Researcher: How does a helical binder grip a site made mostly of loops, where acidic side chains and exposed backbone lie among scattered hydrophobic groups? That is the problem this Knr4/Smi1-like domain-containing protein poses for an 84-residue minibinder.

The target sequence is: MEPAPLGESWQRVERWLEERGSARELAPAATPADIARAEEQLGTRLHPDHALLLLGHNGSGSFCLPPCYRILSTEEVVTDWRSKTKVWGDGSPPAYAPEWIPFASDGTGGVLHLDVSRPHERIHEHDKLGASHLSSHPMWASLPALLHCTADALETGRYLDGYRRPGDDSSFLLWEY

The starting binder is: MTLYEDGARHVREIFRADGLTPDEVAELMVDARAALRDLFHDSLGPPALTEEVDPDQLTRAQERFVHNAATRVFRYVLRQFRAR

Co-folded model of the target and the binder:
Amino acid sequence: MEPAPLGESWQRVERWLEERGSARELAPAATPADIARAEEQLGTRLHPDHALLLLGHNGSGSFCLPPCYRILSTEEVVTDWRSKTKVWGDGSPPAYAPEWIPFASDGTGGVLHLDVSRPHERIHEHDKLGASHLSSHPMWASLPALLHCTADALETGRYLDGYRRPGDDSSFLLWEY
Amino acid sequence: MTLYEDGARHVREIFRADGLTPDEVAELMVDARAALRDLFHDSLGPPALTEEVDPDQLTRAQERFVHNAATRVFRYVLRQFRAR
């Protein structure tokens, strides 16, 4: 089953946030200049879906993809990537490959990333605790899948990969276990 | 309690909500506390492990960090347990 385009799923997320008075969490769209600057600083082109995600919104503020991954702005992508490659880029093979470009962070050292050298590969996670903890759920197959599934869970209130959307009383927009 | 201890309490609550028995929770909390200590120390420094806080008066940033750290450690430790 093919996921909806990123732009459509973004609109559904925006609508959900508007209903809670939280639409301002989503940053304005990245400009093409923002994308180009990030790519120059990274030394590579972004994954096409990652660029489209950012051209929708350049970061998600306090809004998180489940369970706790805030989408990084172009500047935050570069900052996190530099930090990860500095800390984990040594070794053969390195614990954090430079081709892994982060797109979301949980603020505790864990990131979701895409491998720009293997554009068909699913989303992966890196953290200091070890191997990826992502399930085999189809949402992790691509950014369009991830955002589509997130929008569905927000609209329906059904569990997504073990998590429920933030509750009506959730002032911090936290996905719930 | 400290922020670290609040994180440990949160992980324990998640394990119990996941249906683990008290003995299983006790076993897994050994590894969970070790992982939490590293995350809190590395991200927030020694005061997160030593300074008292009122868990009902945490800042928004503190609440988000505790939640996210607990979620990450829960997933890490549970994955290791299920791989046995």

Modeller: All structures and binding effects here are computed, not measured. The binder meets the site mainly through helix 4, with helices 1 and 2 contributing. Each round mutates the template, meaning the best binder so far, and is judged against it.

Researcher: In helix 4, Asn68 rests against target Cys68 and hydrogen-bonds to the backbone of target Asp106. Is N68F likely to harm binding?

Modeller: Yes, it is predicted to be harmful, so the template stays. The variant cannot be placed reliably on the target. Phenylalanine is bulkier and has no amide to offer the backbone, which may explain the loss.

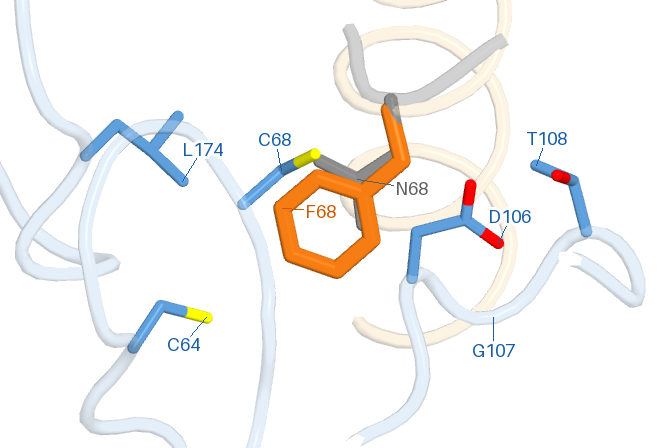
N68F near target Cys68 and Asp106, with the old side chain gray, the new one orange and target residues blue. The close-ups each come from a single predicted structure, whose polar contacts are dashed; some don't hold up in repeat predictions, and the text doesn't count them.

Researcher: Binder Arg72 forms salt bridges with target Asp106, Glu125 and Asp127 and a hydrogen bond to target Tyr69. Its helix 4 neighbour Val73 makes no consistent contact. Is the R72I, V73L variant a weaker or stronger partner?

Modeller: Far weaker, the prediction suggests, and no dependable bound structure emerges. Removing a positive charge from an acidic cluster is the likely cause, though the two mutations are not separated.

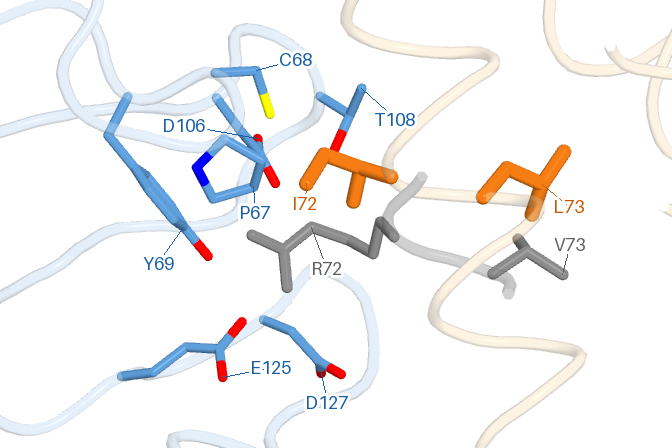
R72I and V73L, with target Tyr69, Asp106, Glu125 and Asp127.

Researcher: Return to binder Asn68, beside target Cys68 and Asp106. Tell me whether N68R affects binding.

Modeller: It seems to: predicted binding weakens, and the new contacts are uncertain. Arginine can donate hydrogen bonds, yet it loses ground as phenylalanine does. The position probably suits a short polar group that meets the backbone at a particular distance.

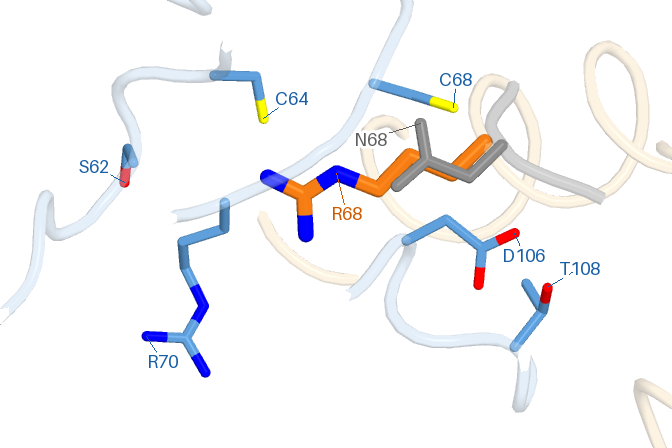
N68R, with target Cys68, Arg70 and Asp106.

Researcher: Tyr76, farther along helix 4, lies against target Leu129 and His133. Say whether Y76H raises binding.

Modeller: It does in the prediction, and Y76H enters the template. His76 keeps the contact with target Leu129, gives up target His133 and adds a hydrogen bond to the Leu129 backbone. Binder Thr71 also gains contact with target Cys68. The smaller ring plausibly brings a nitrogen within reach of the loop backbone while still providing a flat packing surface.

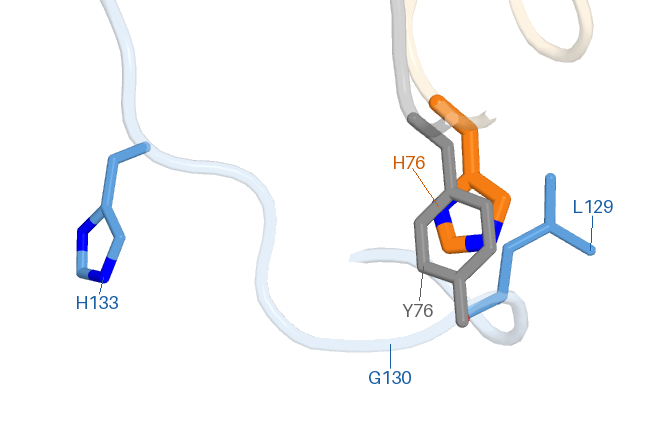
Y76H, with target Leu129, Gly130 and His133.

Researcher: With His76 in place, binder Asn68 still meets target Cys68 and the Asp106 backbone. Does N68F confer improved recognition on this template?

Modeller: No, computed recognition worsens greatly, again without a trustworthy placement. A loss on both templates suggests that the preference for asparagine holds with either ring at binder position 76.

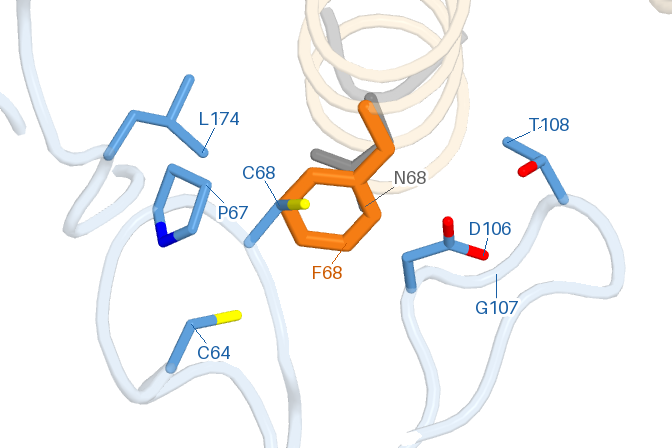
N68F, with target Pro67, Cys68 and Asp106.

Researcher: In this template, binder Arg72 pairs with target Asp106 and Asp127 and hydrogen-bonds to target Thr108. Does the R72Y variant bind more tightly?

Modeller: No; predicted binding is much weaker, and the bound arrangement is unresolved. This mutation stands alone, so the loss belongs to position 72. Tyrosine can pack and hydrogen-bond, but presumably cannot stand in for a cation among carboxylates.

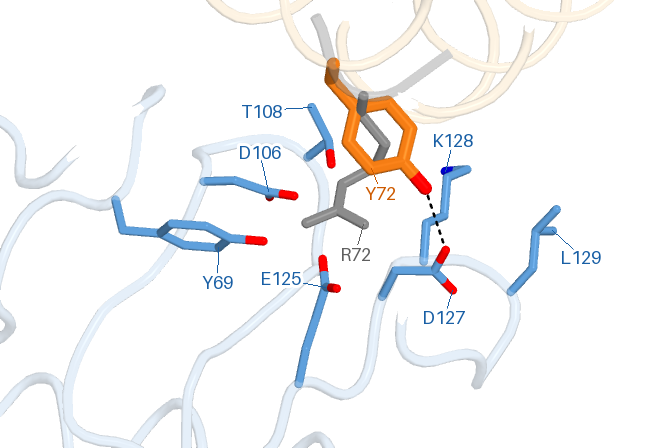
R72Y, with target Asp106, Thr108 and Asp127.

Researcher: Asp42 in helix 2 forms a salt bridge with target Lys128, while binder Arg72 faces the target's aspartates. Is D42A with R72V likely to be harmful?

Modeller: Yes, it is expected to be very harmful, and the model settles on no reliable complex. Neither new side chain can pair with a charge. Losing the arginine may be enough, so this says little about Asp42 itself.

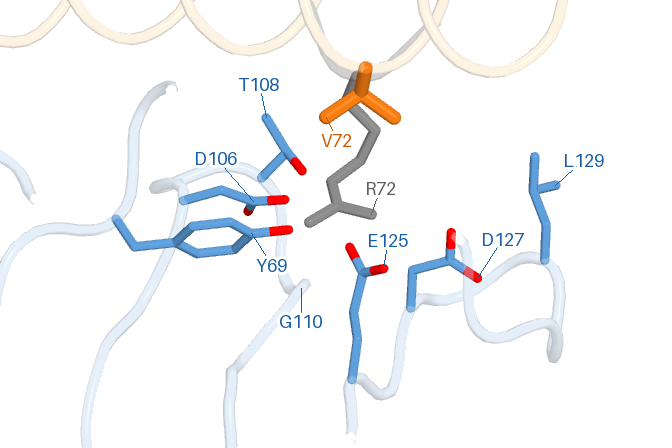
R72V, with target Asp106, Glu125 and Asp127.

Researcher: Arg60, early in helix 4, leans on target Phe172. If R60P accompanies R72Y at the acidic cluster, is the variant a weaker or stronger partner?

Modeller: Much weaker, it appears from the model, with no contacts firm enough to interpret. Proline can disrupt a helix, but R72Y alone already gives a large loss, so any added cost is unknown.

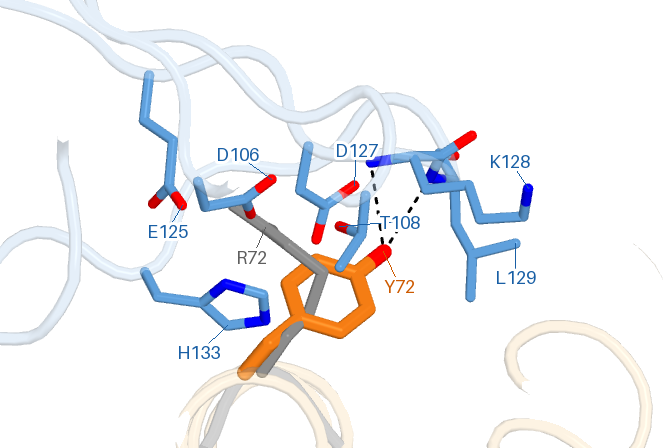
R72Y, with target Asp106, Glu125 and Asp127.

Researcher: Over in helix 1, Ile14 sits against target Tyr177. Tell me whether I14L affects binding.

Modeller: It seems to: predicted binding improves greatly, and I14L joins Y76H in the template. Leu14 touches the same tyrosine. Elsewhere, binder Arg64 gains a hydrogen bond to target Ser62, while binder Leu39 loses contact with target Leu129. Leucine branches farther from the backbone and generally suits helices better, which may help, but the contacts alone do not explain so large a gain.

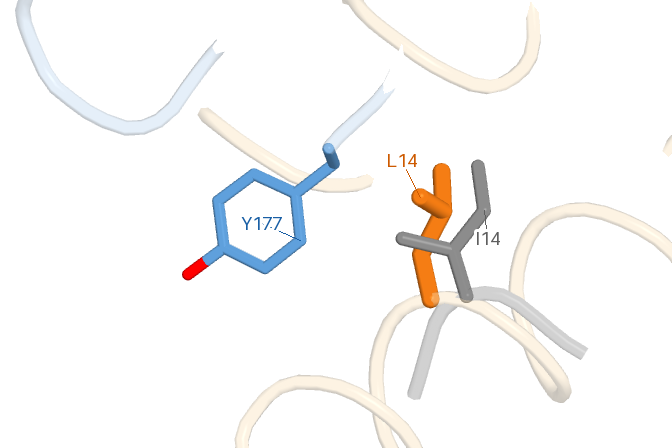
I14L, with target Tyr177.

Researcher: Ala35 in helix 2 only grazes target Leu129. Say whether A35S raises binding.

Modeller: It doesn't; computed binding is flat, and the template keeps alanine. Serine is just as marginal a contact, so its hydroxyl apparently finds no use. Hydrogen bonds from binder Arg60 to the target Ser171 backbone and from binder Arg64 to target Ser62 disappear without evident cost.

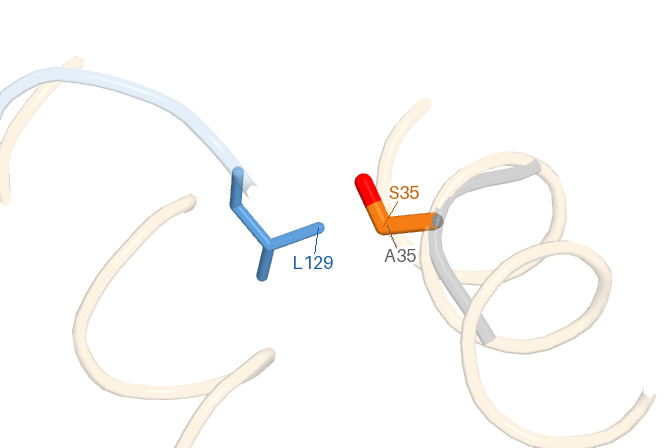
A35S, with target Leu129.

Researcher: Arg64 in helix 4 hydrogen-bonds to target Ser62 and the backbone of target Phe172. Does R64I confer improved recognition?

Modeller: No; predicted recognition is about the same, and the mutation is not kept. Ile64 merely brushes target Phe172, and binder His67 loses its hydrogen bond to the target Trp175 backbone. Binder Arg60 picks up a hydrogen bond to target Ser62, which may compensate. A well-connected residue can still be replaceable.

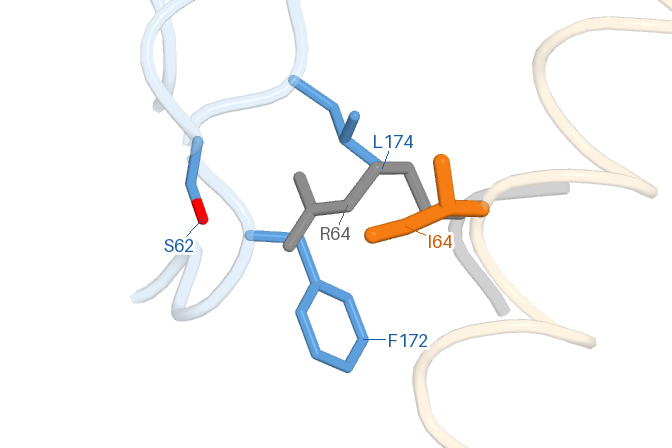
R64I, with target Ser62, Phe172 and Leu174.

Researcher: Thr71 in helix 4 nestles against target Pro67 and Cys68. Does the T71Y variant bind more tightly than the template?

Modeller: No; modelled binding is far weaker. Tyr71 keeps target Pro67 but trades Cys68 for Tyr163. Binder Arg64 loses its bond to target Ser62, and binder Arg60 gains a salt bridge with target Glu25. The ring may be too large for this close approach, shifting how the helix sits.

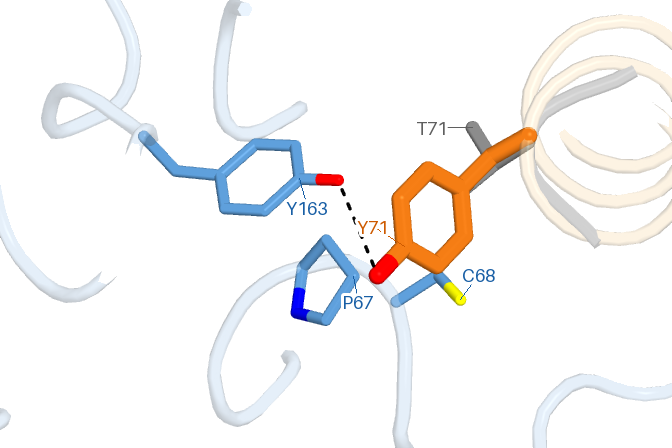
T71Y, with target Pro67, Cys68 and Tyr163.

Researcher: Binder Asp42 pairs with target Lys128, and binder His76 rests on target Leu129. Is D42L with H76S likely to harm binding?

Modeller: Yes, the predicted harm is large. Leu42 hardly reaches target Lys128, and Ser76 only skims target Asp127, although binder Leu39 gains contact with target Thr108. The lost salt bridge, the lost ring packing or both could be responsible.

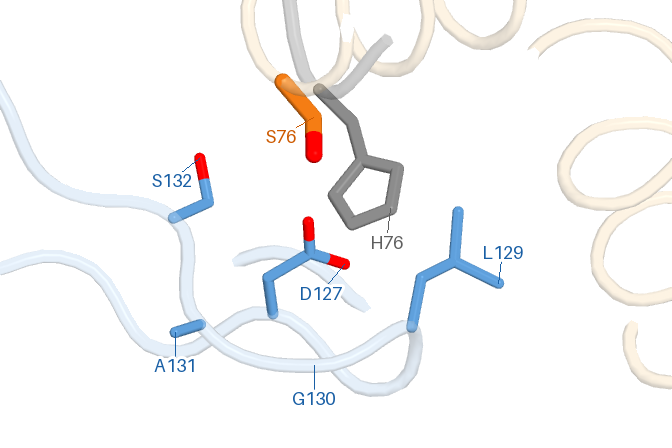
H76S, with target Asp127, Leu129 and Gly130.

Researcher: In helix 2, Ala35 and Asp38 make only glancing contact with target Leu129 and Lys128, respectively. Is the A35G, D38I variant a weaker or stronger partner?

Modeller: Stronger, the prediction suggests, and both mutations enter the template. Gly35 remains at the fringe, but Ile38 packs against target Lys128 and Leu129, and binder Leu39 regains its contact with that leucine. Lysine's hydrocarbon stem and the adjacent leucine plausibly offer isoleucine a hydrophobic patch. Neither mutation is tested alone, however, so the credit stays with the pair.

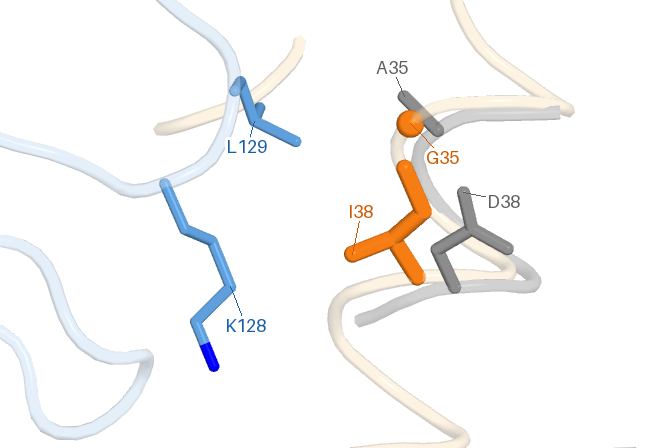
D38I and A35G, with target Lys128 and Leu129.

Researcher: Ser43, also in helix 2, lies just within reach of target Gly107 and Thr108. Tell me whether S43N affects binding.

Modeller: It doesn't appear to in the model, so serine stays. Asn43 packs against target Thr108 and hydrogen-bonds to its backbone, while binder Arg75 loses contact with target Pro67. These changes may cancel, or the new bond may only repay the cost of displacing water.

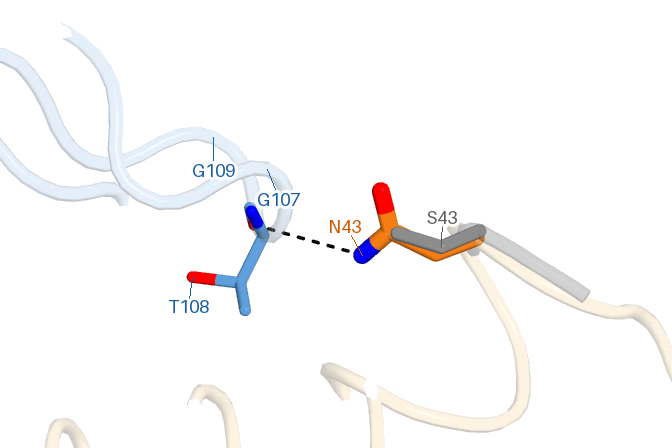
S43N, with target Gly107, Thr108 and Gly109.

Researcher: Asp18 in helix 1 touches target Tyr177 and hydrogen-bonds to it. Say whether D18N raises binding.

Modeller: It doesn't; it lowers predicted binding sharply. Asn18 loses the hydrogen bond and scarcely meets the tyrosine. Binder Thr71 parts from target Cys68, and binder Arg75 leaves target Pro67 while gaining a hydrogen bond to target Tyr163. Aspartate and asparagine are similar in size, so the likely difference is that a carboxylate accepts a hydrogen bond more strongly than a neutral amide.

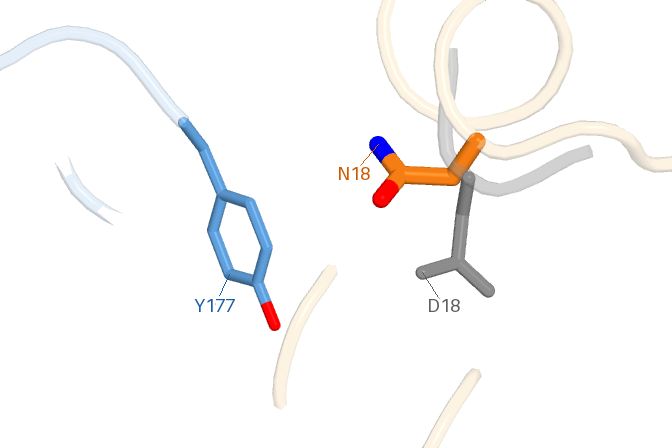
D18N, with target Tyr177.

Researcher: Which design ranks highest overall?

Modeller: The one carrying I14L, A35G, D38I and Y76H. It is predicted to bind far better than the starting binder, and its interface is modelled with confidence.

Its sequence is: MTLYEDGARHVRELFRADGLTPDEVAELMVDARAGLRILFHDSLGPPALTEEVDPDQLTRAQERFVHNAATRVFRHVLRQFRAR

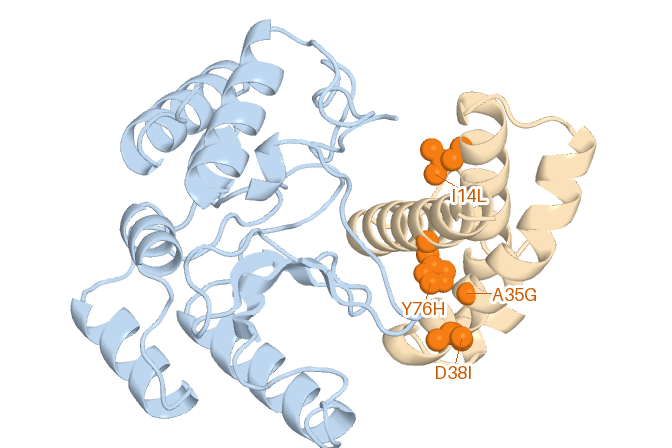
The whole final complex, with the target pale blue, the binder pale orange and side chains that differ from the start as orange spheres.

Researcher: What does this target want from a binder?

Modeller: Along helix 4, the predictions favor arginine at 72 for the target's Asp106, Glu125 and Asp127, a short amide at 68 for the Asp106 backbone, a compact threonine at 71 against target Pro67 and Cys68, and histidine at 76 beside target Leu129. Binder Phe65, His67, Phe74, Arg75 and Arg79 are among the other contacts, but their preferences are untested.

On helix 1, they favor leucine at 14 and a carboxylate at 18, both meeting target Tyr177. On helix 2, they favor hydrophobic Ile38 together with Gly35, near target Lys128 and Leu129. Binder Asp42 keeps its salt bridge to that lysine, though its own contribution is never isolated.

They disfavor removing the charge at binder positions 18 or 72, placing large side chains at 68 or 71, and giving up Asp42 and His76 together. A35S, R64I and S43N are predicted to be roughly neutral, so a hydrogen bond gained or lost is not enough by itself to judge a design.